# Side-chain replacements in an antibody against acyl carrier protein

The target is acyl carrier protein from Pseudomonadota: MEFDKNAIKEICLRVIEMEEDEIGMDEEFRSFSHIDSLKALDLMTEIERHFQIKLPEKILREFETINGVIAAVERHVSAETMVS

The starting antibody Fv, numbered sequentially along each chain, is: VH: DVQLQESGPSLVKPSQTLSLTCSVTGDSISSGGWSWIRKFPGNRLEYMGYVSAFGITYYNPSLKSRISITRDTSKNQYYLDLNSVTTEDTATYYCANSRADYWGQGTLVTVSA VL: DIVLTQSPATLSVTPGNSVSLSCRASQSILSRLHWYQQKSHESPRLLIKYADILESGIPSRFSGSGSGTDFTLSINSVETEDFGMYFCQQSLGSDWTFGGGTKLEIK

Folding the sequences together gives this model.
């Protein structure tokens, strides 16, 4: 499976309800008052459905920026394929 | 106000394909994901599958060889096709958004010879 | 797949009393458990997300608790409009499943 970083970016923007020009790729989610823990849970859910995988709850600690989400998910997907 | 409405036949013969349409109003289907869920006699619910905003599909393994979920963004509709039905496919079919927090009214489909 | 077992199958209650409905998962689903209500001739309605987050517009007499494998929906002071079916649903990964339901009926 080709890892689609663009899909993760678009999922992030949709879940946090922001346009691409309203947040930088390394800008902290916590600096926006409308981004809360429910959105983080929804983000994890949407990513799991896109890649059809199960993510560990601890991955939420790495969901701090859009790039952080991309890197964390890429690492998880890579580790799962190496084990199989 | 997002609304979902199922439409299609209420009676289908065994071995045929059950085809249903979900019409969505109040939001664009291209901005999210959409699912089909059915409820059997006896109140058992089954998540059948979904199609994402990116065209990625997931199908319940029990239905995988028989099910297809597609969409037409120009009509703001998405579809269920279930091939080779039997009487065990008799159920009320619901369309819903991907996370299942908005549901259609449901449509009863009876599979009978 | 992940099996959700709801108990009891039927719960009879006098309006004004409080009840608890159980949902148990065959393996840990963390906090990824949701509760729905379905009244006769209606579609399911989401009540609780992620074990304990009340959906907007749902009365505060509904609450949820639990994590891992054991989850509870509580209804404080049941009202006549609360009678109907209650389903739990898990959202771990893509293979989502529902419990068998609990029927809440008037005693």
């Amino acid at each position: 499976m080709e890892f689609d970083k663009n899909a993760i970016k678009e999922i992030c923007l949709r879940v946090i309800e922001m346009e691409e020009d309203e947040i930088g790729m390394d800008e902290e989610f916590r600096s926006f008052s409308h981004i809360d823990s429910l959105k983080a849970l929804d983000l994890m859910t949407e990513i799991e459905r896109h890649f059809q995988i199960k993510l560990p709850e601890k991955i939420l600690r790495e969901f701090e920026t859009i790039n952080g989400v991309i890197a964390a998910v890429e690492r998880h997907v890579s580790a799962e394929t190496m084990v199989s | 106000d997002v609304q979902l409405q199922e439409s299609g036949p209420s009676l289908v013969k065994p071995s045929q394909t059950l085809s249903l349409t979900c019409s969505v109003t109040g939001d664009s289907i291209s901005s999210g994901g959409w699912s089909w869920i059915r409820k059997f006699p006896g109140n058992r619910l089954e998540y059948m599958g979904y199609v994402s905003a990116f065209g990625i599909t997931y199908y319940n393994p029990s239905l995988k060889s028989r099910i297809s979920i597609t969409r037409d963004t120009s009509k703001n509709q998405y579809y269920l096709d279930l091939n080779s039905v039997t009487t065990e496919d008799t159920a009320t079919y619901y369309c819903a958004n991907s996370r299942a927090d908005y549901w259609g009214q449901g449509t009863l489909v009876t599979v009978s010879a | 797949d992940i099996v959700l077992t709801q108990s009891p199958a039927t719960l009879s209650v006098t309006p004004g009393n409080s009840v608890s409905l159980s949902c148990r998962a065959s393996q840990s689903i963390l906090s990824r458990l949701h509760w729905y209500q379905q009244k006769s001739h209606e579609s399911p309605r989401l009540l609780i997300k992620y074990a304990d987050i009340l959906e907007s517009g749902i009365p505060s007499r509904f609450s949820g608790s639990g994590s891992g494998t054991d989850f509870t929906l509580s209804i404080n002071s049941v009202e006549t409009e609360d009678f109907g079916m209650y389903f739990c649903q898990q959202s771990l990964g893509s293979d989502w499943t529902f419990g068998g339901g609990t029927k809440l009926e008037i005693k």

All structures and effects on binding are computed predictions, not measurements.

## Heavy-chain Y58W

Q: What does Y58W do in CDR-H2?

A: It is predicted to stabilize the complex, and this variant becomes the template, the best design so far. Both rings rest against target Gln52, so tryptophan's broader face probably covers it better. Light-chain Arg32 also trades a hydrogen bond to the target's Leu55 backbone for one to Thr45.

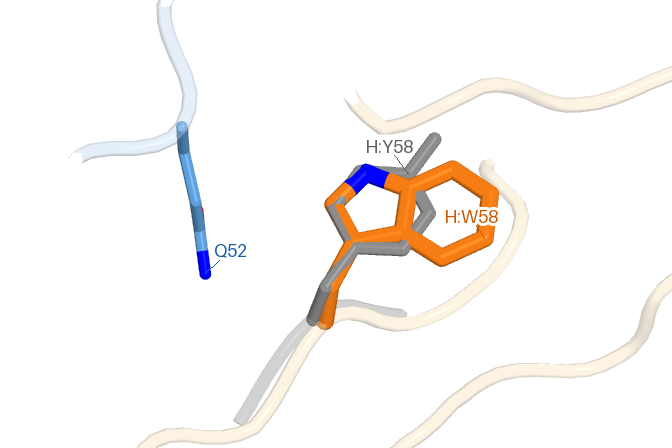
Heavy-chain Y58W beside target Gln52, with the old side chain gray, the new one orange and target residues blue. These views use one predicted model apiece and draw its polar contacts as dashes; only those that persist from model to model count as bonds in the text.

## Light-chain L30Y

Q: How does L30Y in CDR-L1 compare with the template?

A: The replacement is predicted to stabilize the complex and is carried forward. Leucine only grazes target Glu57, whereas tyrosine lies against it, which may help. Light-chain Arg32 switches back from target Thr45 to Leu55, and light-chain Tyr50 adds packing against target Asp42.

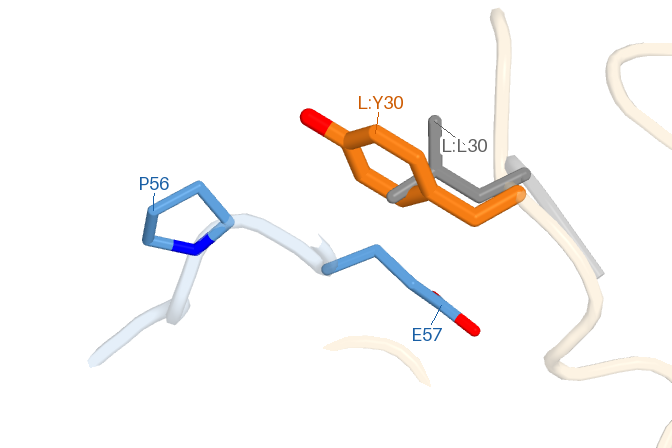
Light-chain L30Y with target Pro56 and Glu57.

## Heavy-chain S31H

Q: What follows from S31H in CDR-H1?

A: Predicted stability is essentially unchanged, so the template stays. Serine's backbone hydrogen-bonds to target Arg14, while histidine merely brushes that residue. The bond appears dispensable.

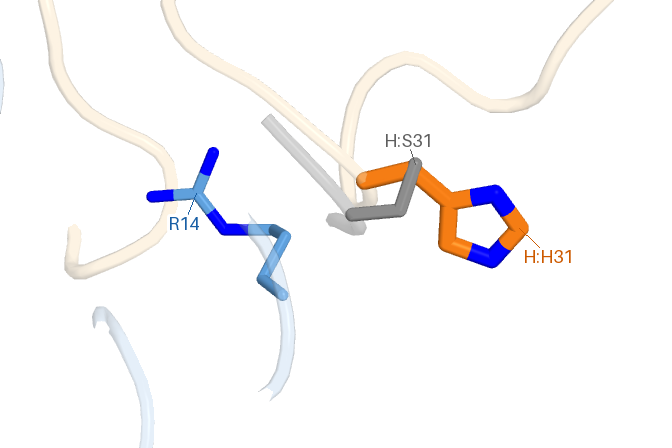
Heavy-chain S31H with target Arg14.

## Light-chain L92S

Q: What is the effect of L92S in CDR-L3?

A: This variant is predicted to destabilize the complex greatly, and it has no reliable binding orientation. Leucine lies against target Lys54, plausibly along its hydrocarbon stem, which a small polar serine would cover poorly.

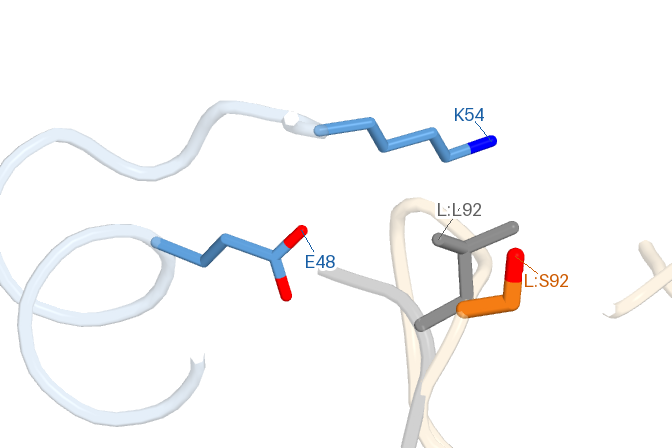
Light-chain L92S, overlaid on the template's pose, with target Glu48 and Lys54.

## Light-chain R32K and W96Y

Q: How do R32K in CDR-L1 and W96Y in CDR-L3 fare together?

A: The pair is predicted to destabilize the complex severely, leaving its arrangement uncertain. In the template, Arg32 touches target Met44, forms a salt bridge with Glu48 and hydrogen-bonds to the Leu55 backbone. The binder's Trp96 covers target Thr45 and Arg49. Lysine offers fewer hydrogen-bond donors and tyrosine a smaller ring, but their effects cannot be separated here.

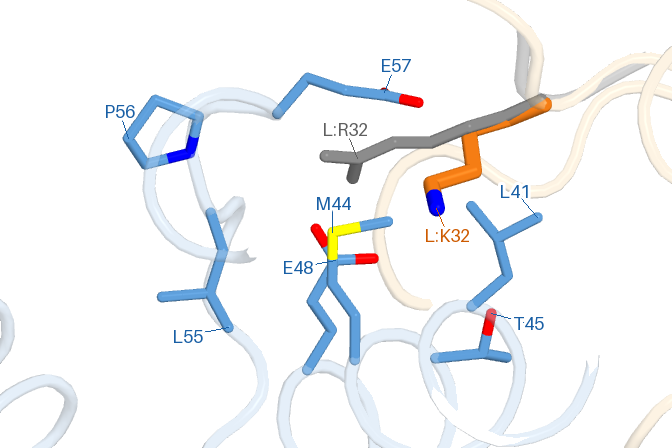
Light-chain R32K, overlaid on the template's pose, with target residues including Met44, Glu48 and Leu55.

## Heavy-chain Y50D and R99Q

Q: What happens with Y50D in CDR-H2 and R99Q in CDR-H3?

A: Together they are predicted to destabilize the complex greatly. Tyr50 lies against target Arg49 and hydrogen-bonds to its backbone; aspartate substitutes a salt bridge. The binder's Arg99 forms salt bridges with target Asp42 and Glu46, while glutamine manages only a hydrogen bond to Glu46. Heavy-chain Tyr47 also loses hold of target Arg49. Either replacement could be responsible.

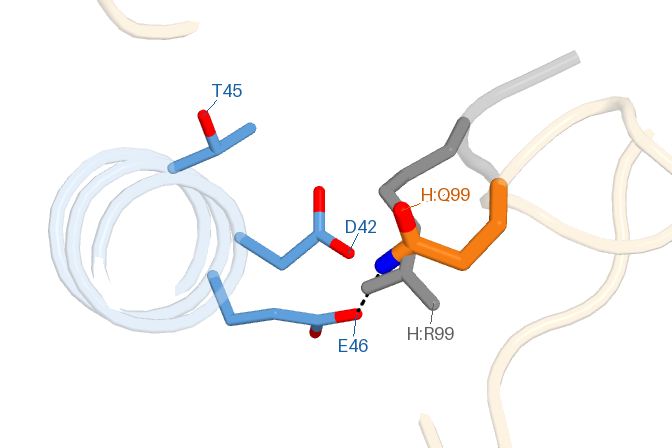
Heavy-chain R99Q with target Asp42, Thr45 and Glu46.

## Heavy-chain Y50D

Q: What does Y50D do alone?

A: It too is predicted to destabilize the complex greatly. The salt bridge to target Arg49 forms again, but tyrosine's contacts disappear, as does the backbone hydrogen bond from heavy-chain Ser98 to that arginine. Aromatic packing and hydrogen bonding apparently outweigh a charge pair here. The cost of R99Q remains unknown.

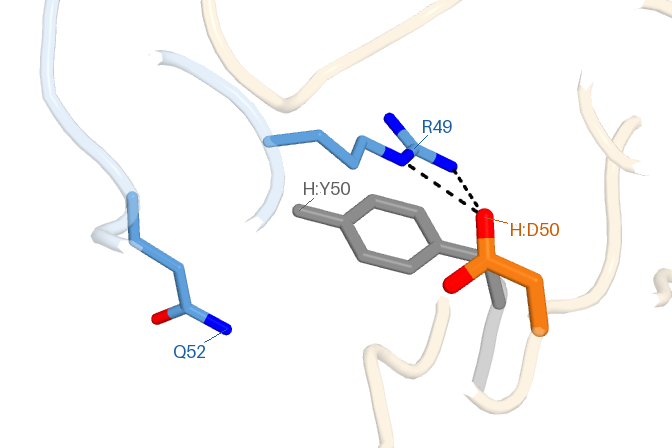
Heavy-chain Y50D with target Arg49 and Gln52.

## Light-chain Y30F and L92R

Q: What comes of combining Y30F and L92R?

A: The combination is predicted to destabilize the complex sharply. The binder shifts, and neither new residue keeps a consistent contact, where Tyr30 met target Glu57 and Leu92 met target Lys54. Arginine might be repelled by that lysine, though phenylalanine's missing hydroxyl could also matter.

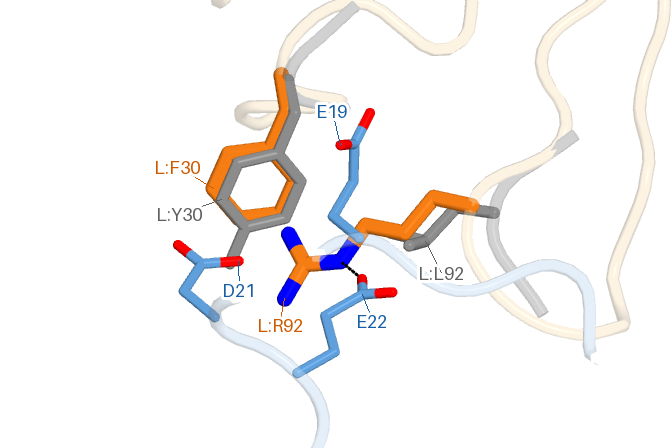
Light-chain Y30F and L92R, with the old binder overlaid on the new pose, and target Glu19, Asp21 and Glu22.

## Light-chain Y30R

Q: How does Y30R affect the complex?

A: Arginine is predicted to destabilize it greatly, and no dependable pose emerges. Tyrosine's contact with target Glu57 might suggest an opportunity for a salt bridge, but an opposite charge nearby does not guarantee one. The contacts leave this loss unexplained.

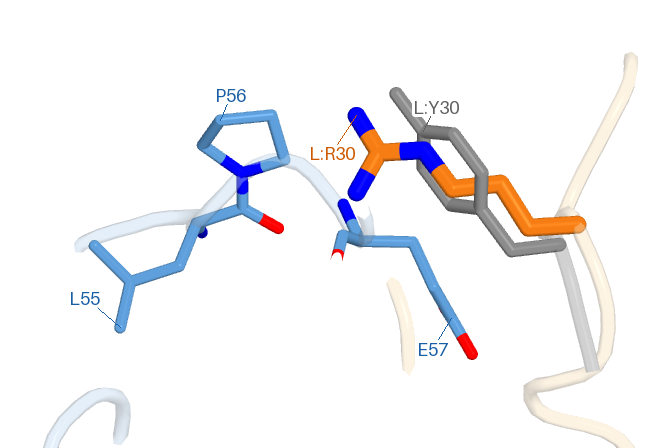
Light-chain Y30R, overlaid on the template's pose, with target Leu55, Pro56 and Glu57.

## Heavy-chain F54G and I56R

Q: What do F54G and I56R do in CDR-H2?

A: They are predicted to destabilize the complex severely, with no trustworthy placement of the binder. Phe54 nestles against target Ala7, Glu10, Ile11 and His50, while the binder's Ile56 skims target Arg49, His50 and Gln52. Glycine removes the ring, and arginine brings positive charge near target Arg49; either could hurt.

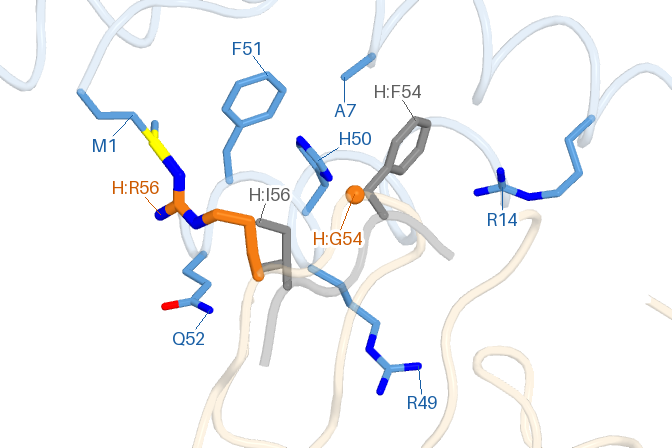
Heavy-chain F54G and I56R with target residues including Ala7, Arg49, His50 and Gln52.

## Heavy-chain F54G and light-chain S31T

Q: How does F54G fare alongside S31T in CDR-L1?

A: This variant is also predicted to destabilize the complex greatly. Threonine keeps serine's hydrogen bond to target Glu57 and adds packing and a backbone bond. Glycine makes no lasting contact, and heavy-chain Arg99 loses its salt bridge to target Glu46. The missing ring is the likelier cause, although F54G is never tested alone.

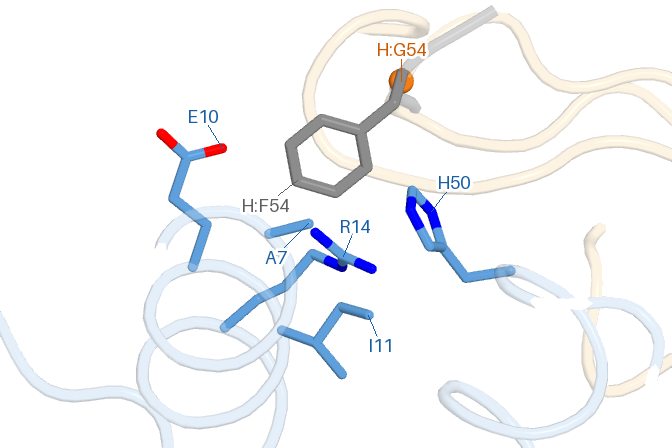
Heavy-chain F54G with target Ala7, Glu10, Ile11, Arg14 and His50.

## Heavy-chain S31Y and light-chain W96Y

Q: What results from pairing S31Y with W96Y?

A: These replacements are predicted to destabilize the complex. Tyr31 loses serine's backbone bond to target Arg14. The binder's Tyr96 still lies against target Arg49 and adds a hydrogen bond, but no longer covers Thr45. Heavy-chain contacts with target Arg49 and Glu46 also drop away. Since histidine is tolerated at heavy-chain 31, W96Y is the stronger suspect, without proof.

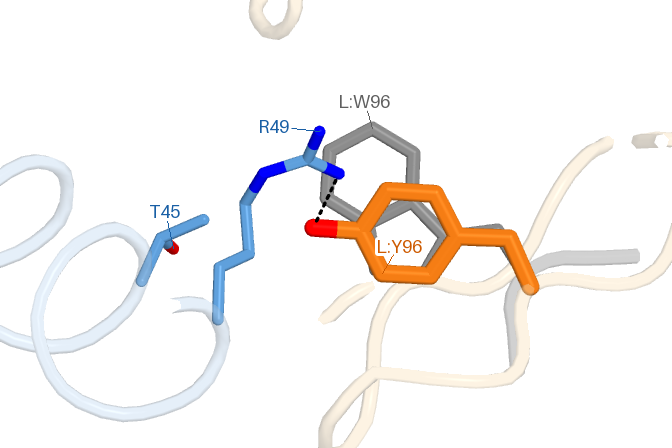
Light-chain W96Y with target Thr45 and Arg49.

## Light-chain L92F

Q: What does L92F change?

A: Phenylalanine is predicted to destabilize the complex greatly. It still meets target Lys54, while light-chain Lys49 loses contact with target Leu38, which hardly explains so large an effect. Taken with L92S, this suggests that leucine's particular size and shape matter.

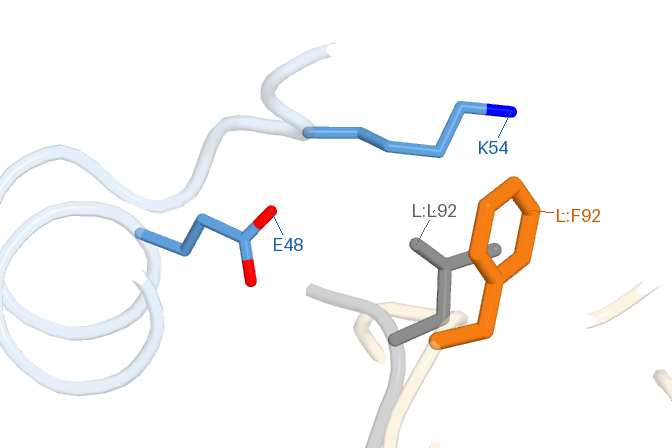
Light-chain L92F with target Glu48 and Lys54.

## Heavy-chain S98E and R99H

Q: How do S98E and R99H in CDR-H3 compare with the template?

A: The pair is predicted to stabilize the complex and becomes the new template. Glu98 exchanges serine's hydrogen bonds to target Arg49 for a salt bridge, though it presses against the like-charged target Glu46. The binder's His99 gives up arginine's salt bridges, lies across target Asp42, Thr45 and Glu46, and hydrogen-bonds to Glu46. Light-chain Tyr30 also reaches target Pro56. The new packing and charge pair plausibly outweigh the repulsion, but neither replacement can be credited alone.

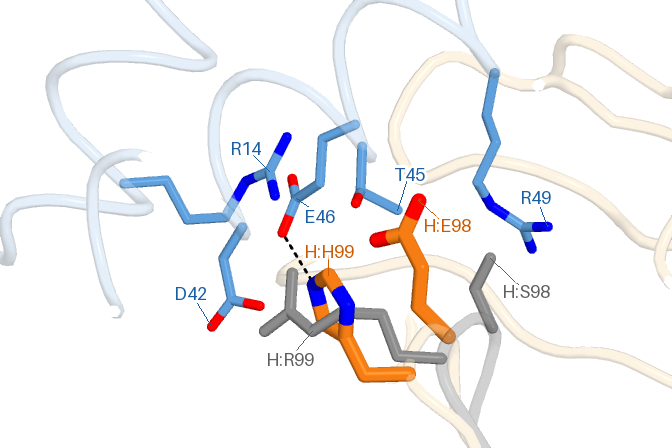
Heavy-chain S98E and R99H with target Arg14, Asp42, Thr45, Glu46 and Arg49.

## Light-chain Y30G

Q: What is the effect of Y30G on this template?

A: The complex is predicted to be about as stable, and tyrosine is kept. Glycine loses the packing against target Pro56 and scarcely reaches Glu57. Meanwhile, light-chain Lys49 gains a salt bridge to target Asp42, and light-chain Ile53 meets target Leu38. These contacts may compensate, so the ring is not essential here.

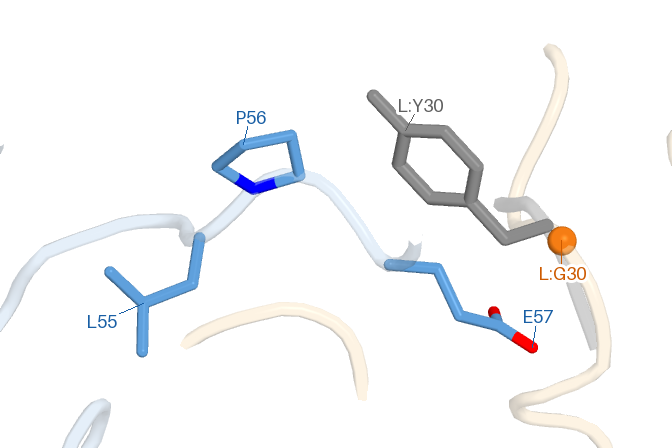
Light-chain Y30G with target Leu55, Pro56 and Glu57.

## The final design

The best design carries heavy-chain Y58W, S98E and R99H and light-chain L30Y. Its interface is confidently modelled, and the replacements together are predicted to stabilize the complex greatly relative to the start.

Its sequence is: VH: DVQLQESGPSLVKPSQTLSLTCSVTGDSISSGGWSWIRKFPGNRLEYMGYVSAFGITWYNPSLKSRISITRDTSKNQYYLDLNSVTTEDTATYYCANEHADYWGQGTLVTVSA VL: DIVLTQSPATLSVTPGNSVSLSCRASQSIYSRLHWYQQKSHESPRLLIKYADILESGIPSRFSGSGSGTDFTLSINSVETEDFGMYFCQQSLGSDWTFGGGTKLEIK

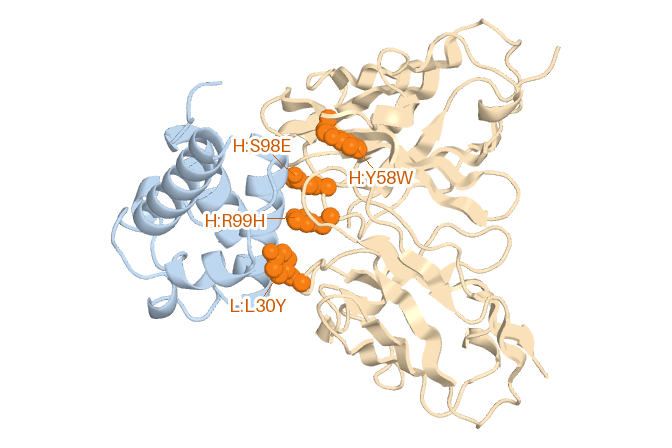
The final complex, with the target pale blue, the binder pale orange and side chains that differ from the start as orange spheres.

## What this target wants

The predictions favor aromatic side chains around target Arg49 and Gln52: heavy-chain Tyr50 and Trp58, and probably light-chain Trp96. Heavy-chain Glu98 and His99 are favored as a pair against the target helix running from Asp42 to Arg49. Light-chain 92 does best with leucine against target Lys54.

Variants that also carry other replacements suggest keeping heavy-chain Phe54 on the patch around target Ile11, and light-chain Arg32 at target Glu48. Light-chain Tyr50 contacts target Leu38, Leu41, Asp42 and Thr45, but is never varied. There is more latitude at heavy-chain 31, which accepts histidine, and light-chain 30, which accepts tyrosine or glycine.

The predictions argue against aspartate at heavy-chain 50, arginine at light-chain 30, and serine or phenylalanine at light-chain 92. Giving up a well-seated ring for the prospect of a salt bridge is disfavored at both positions where it is tried.